Side-chain edits in a minibinder against a DUF86 domain-containing protein

The surface covered by the binder was a mostly helical face of a DUF86 domain-containing protein from Pseudonocardiaceae, where a patch of alanine, leucine and isoleucine lay among charged side chains. All structures and changes in binding were computed, and none was measured experimentally.

Target sequence: MKRATPERLRDILEAANTAAQIRPSSRHEFDADLKAQLALTRLVEIIGEAANHVAPTVQQANSDVPWRAIIGMRHRITHGYFEMDLNALWQVLTVDLPEVLPRIEQILAEISAASAGHRADGRCAQEE

Starting binder, 73 residues: MLEYLKEEMKKMSESDRQAFVALVLQIEPEGKISEEDEDELNRIALKIMKGGEDEETLNKNIDRFFEILERNQ

Modelled complex:
């Protein structure tokens, strides 16, 4: 089953929120927490995969979002089996994602409003 | 073997489960998982990792996660 672009944007936001909940508050605690490191790396991969499935037309219409960078974040962090670049992971979680998420949220709201408008038009047409 | 891991995952704390799901997906089976199945595994993993709630729903998601893994081994 194909997932629509709104679902993909929602997945990005949910994964990012989950990452924020899991991430230790300090770099020192993060460095010492292998469980958090593993979970957070997977969440970044989930975000990148979801971004990769956002419709190309939506990506083109919203080119202020660095889609290619978001899709490729996992490559900055993992370089092979069990090799995690913790500096890159921390940068993604504390800087790169927080910078882009408000725009992702806005795009989802805009698409959802457009879909609601089409449905409302259908109901209005039936009321004649 | 997957049956034992499935039952152990149902007993884990939330933080252990979050790490375990990530580890299982990183080790990956030797065979190729279809793009559709990989996508479904990632979405189920997110449901499990974000937490949510009742035990019945969690166990259904864990069952489904391992069902997909099993058919791709």

In the starting model, binder helix 2 ran past target Lys35, Leu38, Arg42 and Phe82. Binder helix 3 laid Leu46 and Met49 on the nonpolar patch, flanked by salt bridges. A script chose the edits, and each mutant was built from and compared with the incumbent, the best design up to that point.

Q26N+E35R, when placed in the starting design, left predicted binding about where it was. Binder Gln26 had rested on target Phe82, whereas the shorter Asn26 hydrogen-bonded to target Arg42, perhaps an even trade. Binder Glu35 had only grazed target His53, and arginine there found no lasting partner. Neither edit was kept.

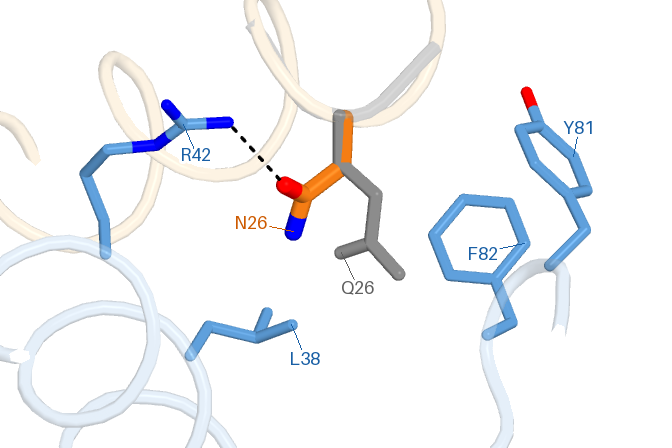
Q26N near target Leu38, Arg42, Tyr81 and Phe82, with the old side chain gray, the new one orange and target residues blue. Each close-up shows one of several predicted models, with close polar atoms joined by dashes; the discussion ignores those that don't recur across predictions.

The N42Y+L46A form was predicted to perform far worse than the incumbent. On binder helix 3, Asn42 had hydrogen-bonded to target Arg42, and Leu46 had nestled against target Asp11, Glu14, Ala15 and Ile46. The mutant could not be placed reliably. Tyrosine may have crowded one site, or alanine left a hollow at the other.

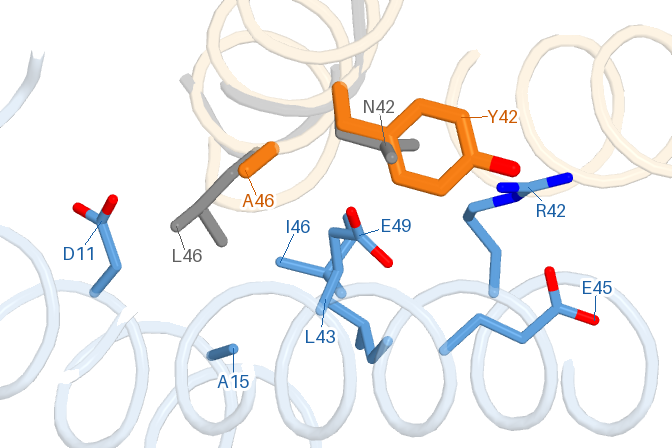
N42Y+L46A overlaid on the incumbent's pose, near target Ala15, Arg42, Ile46 and Glu49.

In the A19I+Q26L+N42Y+M49I mutant, modelled recognition of the target was much poorer. Binder Ala19 had sat against target Lys35, and binder Met49 against target Ala39 and Leu43, but no dependable arrangement remained. Tyrosine at position 42 was again a suspect, although the other edits could equally have disturbed the fit.

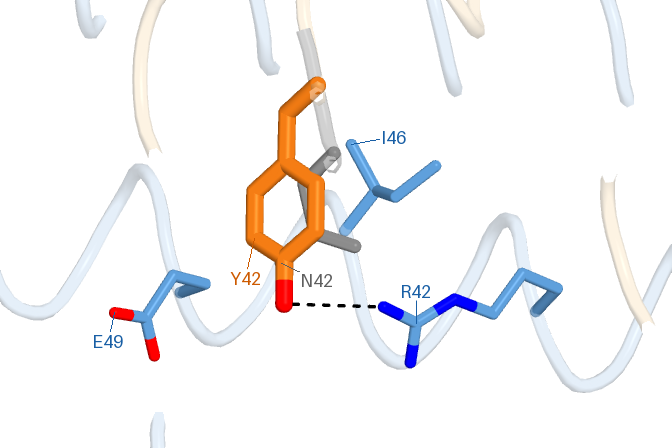
N42Y beside target Arg42, Ile46 and Glu49.

If D16N+A22R+E36D+L46S were made, binding would be severely compromised, according to the prediction. The edits removed the charge that paired binder Asp16 with target Lys35, put arginine where binder Ala22 had met target Leu38 and Arg42, and made binder position 46 small and polar. Repulsion and lost packing were both plausible, but the new contacts were unresolved.

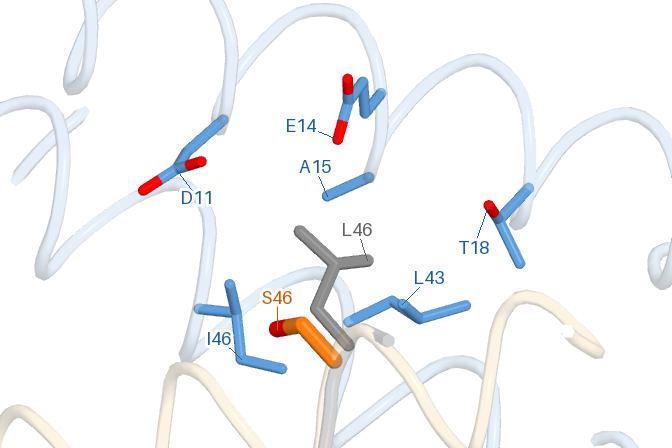
L46S overlaid on the incumbent's pose, near target Asp11, Glu14, Ala15 and Ile46.

Introduced into the binder, S15L+K50R gave a predicted affinity that was roughly conserved. Binder Leu15 lost the serine's hydrogen bond to target Lys35, suggesting that this bond was dispensable. Binder Arg50, long and positive like lysine, retained the salt bridge to target Glu14 and the contact with target Thr18. The starting design remained the incumbent.

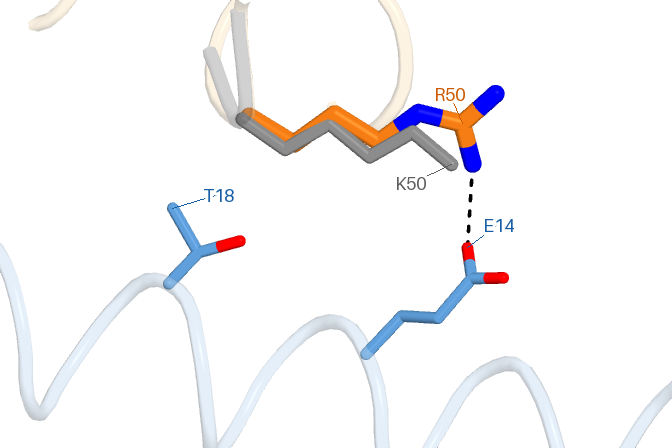
K50R beside target Glu14 and Thr18.

A45L+L46K, placed in the incumbent, shifted computed binding very unfavorably. Binder Ala45 had only brushed target Ile46, while binder Leu46 had covered nonpolar surface. No trustworthy complex emerged. Lysine might have suited nearby target Asp11 and Glu14, but burying its charge, or fitting a larger neighbor, may have cost more.

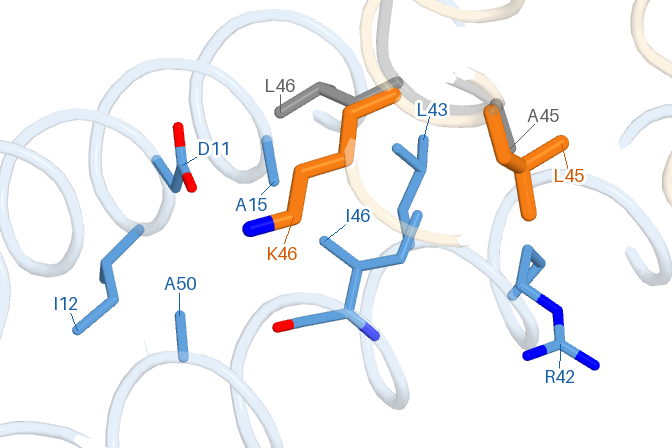
A45L+L46K overlaid on the incumbent's pose, near target Asp11, Ala15, Leu43 and Ile46.

Against the target, the R43Q+L46W form was expected to perform far worse than the incumbent. Glutamine could not reproduce the salt bridge from binder Arg43 to target Asp11, and tryptophan was probably too bulky for the space leucine had filled. With the mutant's position uncertain, neither explanation could be checked.

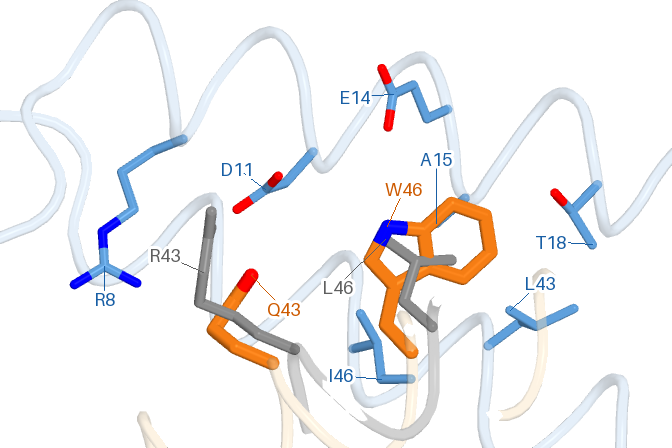
R43Q+L46W among target Arg8, Asp11, Glu14, Ala15 and Ile46.

In the D16N+L46Q mutant, predicted recognition was far poorer. Binder Asn16 met target Lys35 with a hydrogen bond instead of a salt bridge. Binder Gln46 bonded to the backbone of target Ala15 and touched target Leu43, but gave up target Asp11, Glu14 and Ile46. Elsewhere, binder Glu35 gained a hydrogen bond to target His53, while binder Ile27 and Lys50 lost their links to target Phe82 and Glu14, respectively. The new bonds apparently could not repay the lost packing and charge pairs.

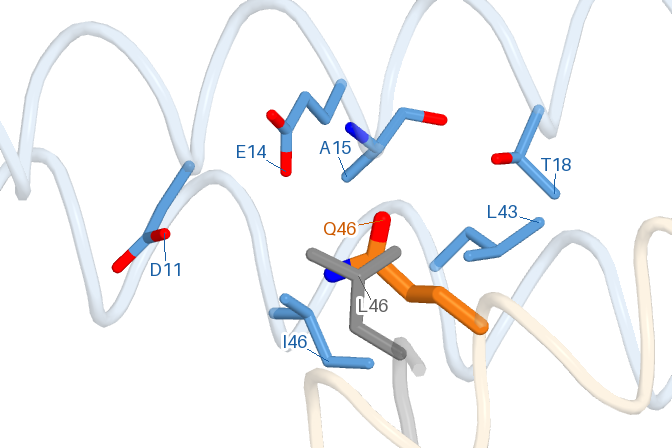
L46Q among target Asp11, Glu14, Ala15, Leu43 and Ile46.

If S15L+R43E+A45F+K50R were made, binding would be expected to suffer greatly. The binder had no well-defined placement, and because S15L+K50R had been tolerated, suspicion fell on the other pair. Binder Glu43 would face target Asp11 with a like charge, and binder Phe45 might collide with target Ile46.

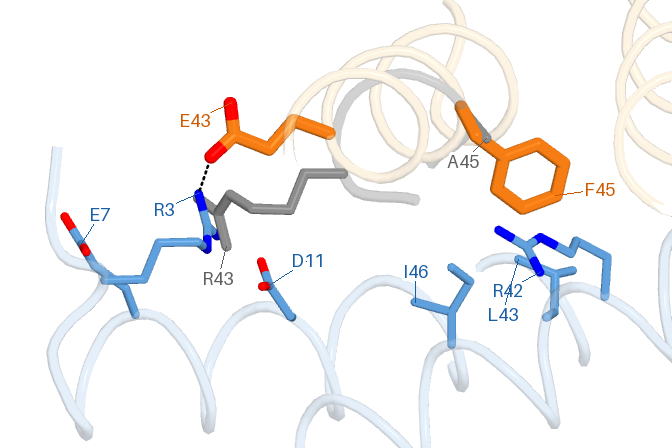
R43E+A45F near target Arg3, Asp11, Arg42 and Ile46.

Introduced together, A22L+L23I+L25Q+R43K gave a sharply reduced predicted affinity. On binder helix 2, Ala22 and Leu25 had lain along target Arg42, and Leu23 had skimmed target Phe82. Added bulk at 22 or polarity at 25 may have spoiled that fit, or lysine may have reached target Asp11 less well. The model was too uncertain to distinguish these.

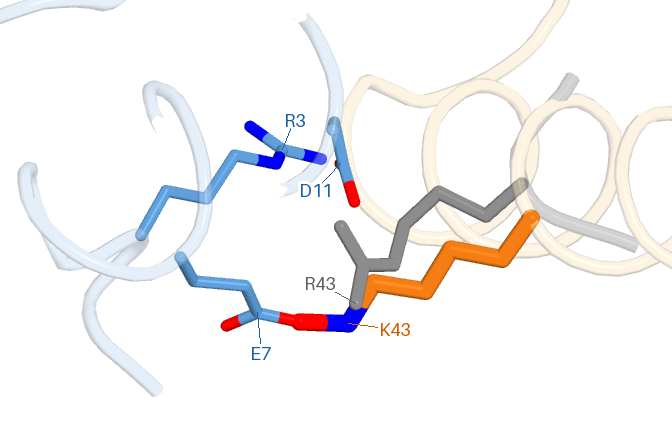
R43K near target Arg3, Glu7 and Asp11.

L25A+I27A+E36M+N42F, placed in the incumbent, moved modelled binding steeply downward. The alanines shortened side chains that had touched target Arg42 and Phe82, and phenylalanine could not supply the hydrogen bond of binder Asn42. No reliable complex was found, as in both earlier mutants with an aromatic ring there.

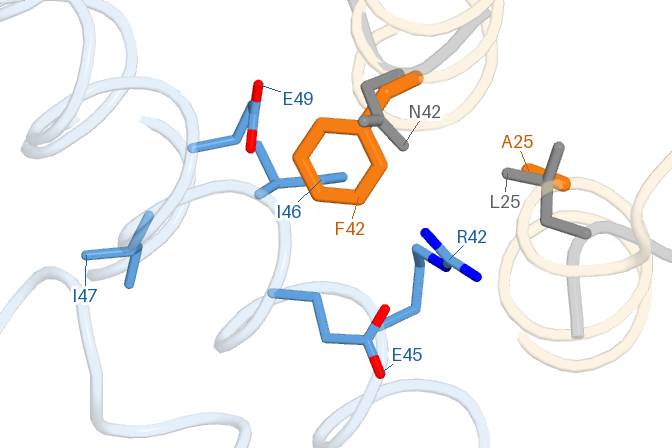
L25A+N42F overlaid on the incumbent's pose, near target Arg42, Glu45, Ile46 and Glu49.

The A22V+L46Y form performed far worse than the incumbent in the prediction. Both edits enlarged packed binder residues, one facing target Leu38 and Arg42, the other target Ala15 and Ile46. Crowding was a reasonable guess, though the new geometry was undetermined.

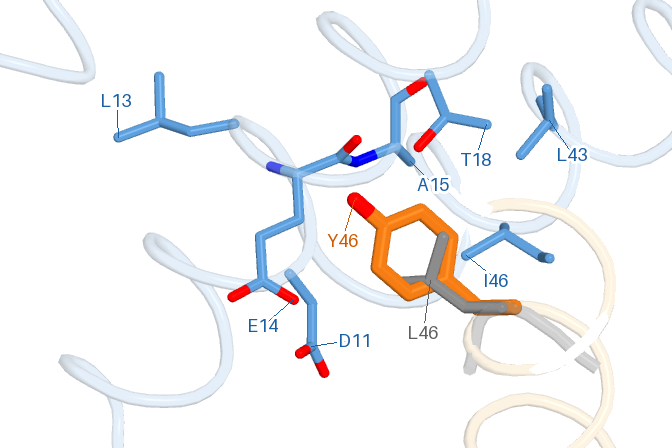
L46Y overlaid on the incumbent's pose, near target Asp11, Glu14, Ala15 and Ile46.

In the Q18D+A19I+L46A+M49V mutant, computed recognition was much poorer. Binder position 18, which had touched target Ile22, became charged, and both binder residues on the nonpolar patch shrank. The patch was probably left underfilled, but no credible placement was available to confirm this.

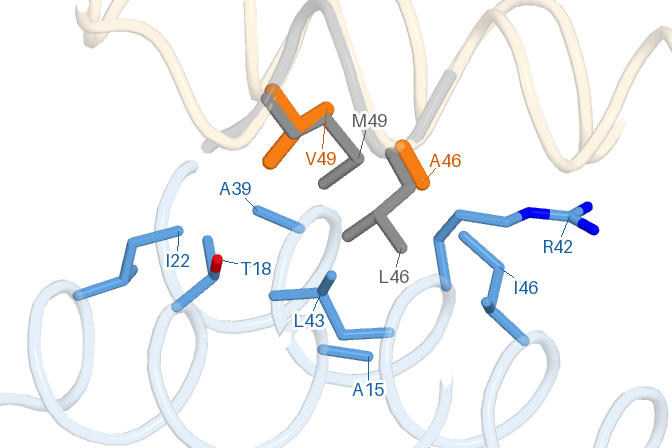
L46A+M49V overlaid on the incumbent's pose, near target Ala15, Ala39, Leu43 and Ile46.

If L25I+L46D were made, predicted binding would be badly compromised. The mutant's contacts could not be established. Isoleucine was a modest change beside target Arg42, so the likelier cause was aspartate, a negative charge where leucine had pressed against target Asp11 and Glu14.

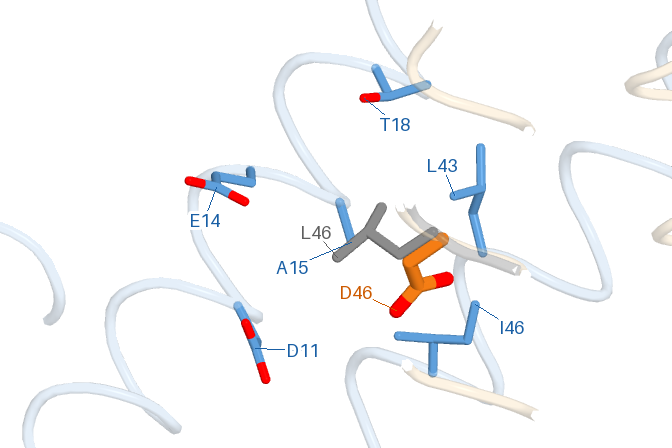
L46D overlaid on the incumbent's pose, near target Asp11, Glu14, Ala15 and Ile46.

Introduced into the binder, N42D+L46I gave an improved predicted affinity, and this mutant became the incumbent. Binder Asp42 turned the hydrogen bond with target Arg42 into a salt bridge. Binder Ile46, nonpolar and the same size as leucine, kept target Glu14, Ala15 and Ile46 but left Asp11. Binder Glu35 gained a hydrogen bond to target His53, and binder Lys50 exchanged its salt bridge for a backbone hydrogen bond to target Gln21. Binder Gln26 and Ile27 released target Phe82. Either edit could have produced the gain.

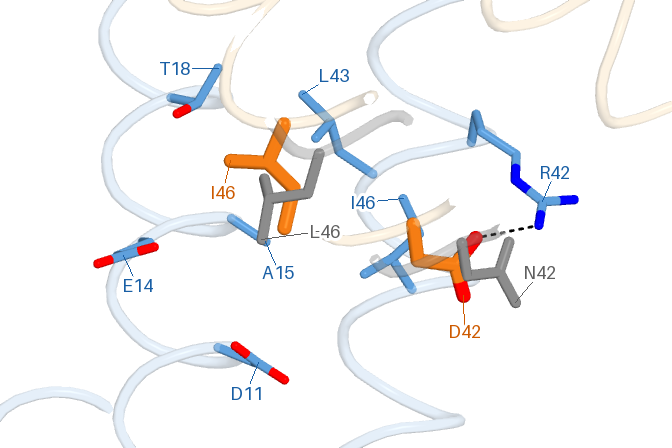
N42D+L46I among target Glu14, Ala15, Arg42 and Ile46.

E38R+D42N+I44L+K50R, when placed in that incumbent, shifted predicted binding favorably, and all four edits were carried forward. The restored binder Asn42 hydrogen-bonded to target Glu49, so the salt bridge to target Arg42 appeared inessential. Binder Arg50 kept the lysine's contacts, position 44 stayed clear of the target, and Arg38 brought a like charge near target Arg42. These contacts did not explain the improvement.

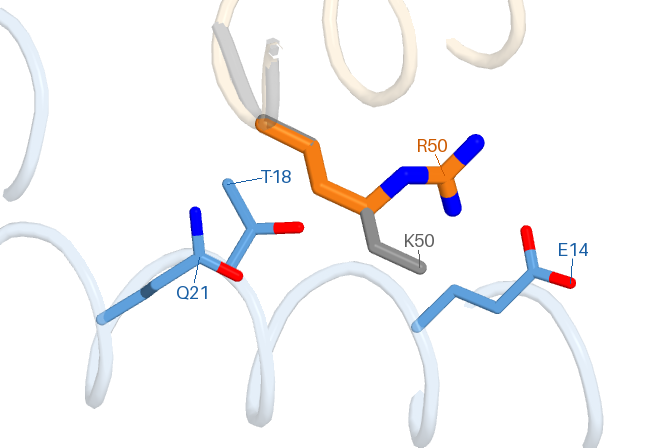
K50R near target Glu14, Thr18 and Gln21.

Against the target, the E30D+E36D+R38I+M49A form was predicted to perform far worse. Binder Met49 had spanned target Ala39, Arg42 and Leu43, while Glu30 lay in a binder loop without a regular partner. A cavity left by alanine seemed the likeliest cause, although no edit was isolated and the complex was poorly defined.

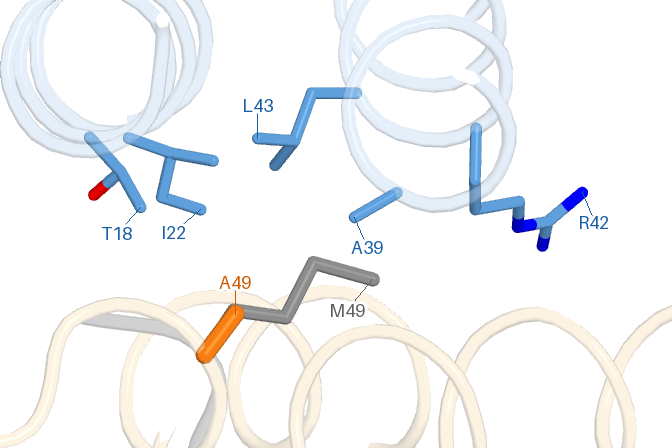
M49A near target Thr18, Ala39, Arg42 and Leu43.

In the E36D+M49I mutant, modelled recognition about equalled that of the incumbent, which was retained. Binder Asp36 preserved the hydrogen bond to the backbone of target Met1. Binder Ile49 still covered target Ala39 and Leu43, trading Arg42 for Thr18, so another sizeable nonpolar residue could apparently serve there.

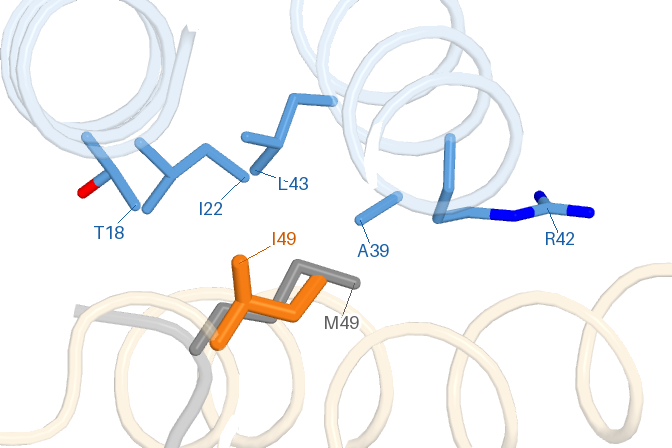
M49I near target Thr18, Ala39, Arg42 and Leu43.

If S15Q+A22M+E35I+E36K were made, binding would be expected to weaken greatly. Binder Ile35 still touched target His53 but lost the hydrogen bond to it and the salt bridge to target Arg8. Binder Lys36 let go of target Met1, Gln15 scarcely reached target Lys35, and Met22 stayed on target Leu38 and Arg42. Binder Leu23 and Leu25 lost contacts nearby, possibly displaced by methionine. New salt bridges from binder Arg43 and Arg50 to target Asp11 and Glu14 evidently did not compensate.

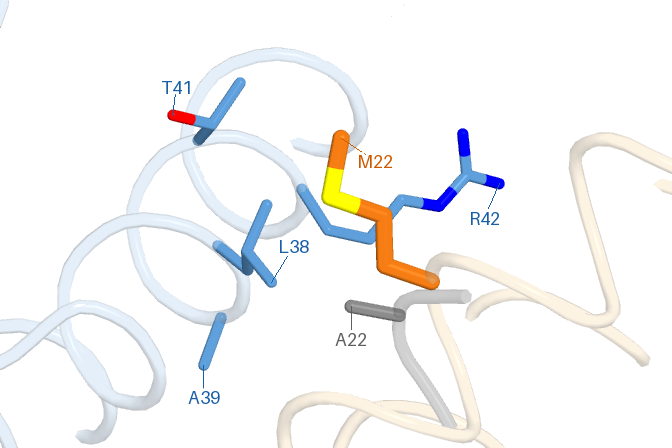
A22M beside target Leu38, Ala39, Thr41 and Arg42.

The best design overall was the E38R+D42N+I44L+K50R mutant, which differed from the start by E38R+I44L+L46I+K50R. It was predicted to bind better than the start, with a confidently modelled interface.

Final binder: MLEYLKEEMKKMSESDRQAFVALVLQIEPEGKISEEDRDELNRLAIKIMRGGEDEETLNKNIDRFFEILERNQ

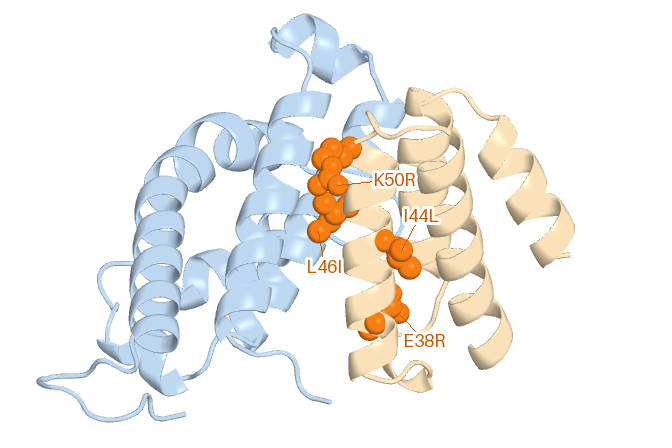
The final complex, with the target pale blue, the binder pale orange and side chains that differ from the start as orange spheres.

The predictions favored a binder that filled the patch around target Ala15, Ala39, Leu43 and Ile46 with medium-sized nonpolar side chains: isoleucine or leucine at binder position 46, and methionine or isoleucine at 49. Around this core they favored asparagine or aspartate at 42, arginine at 43, lysine or arginine at 50, and acidic residues at 35, 36 and 39 toward target Met1, Arg3, Arg8 and His53. The better designs also kept alanine at 19, 22 and 45 and leucine at 25, whereas contact with target Phe82 seemed optional. The predictions disfavored small, polar, charged or aromatic residues at binder position 46, aromatic rings at 42, larger residues at 22 and small ones at 49, although each of these was seen only alongside other edits.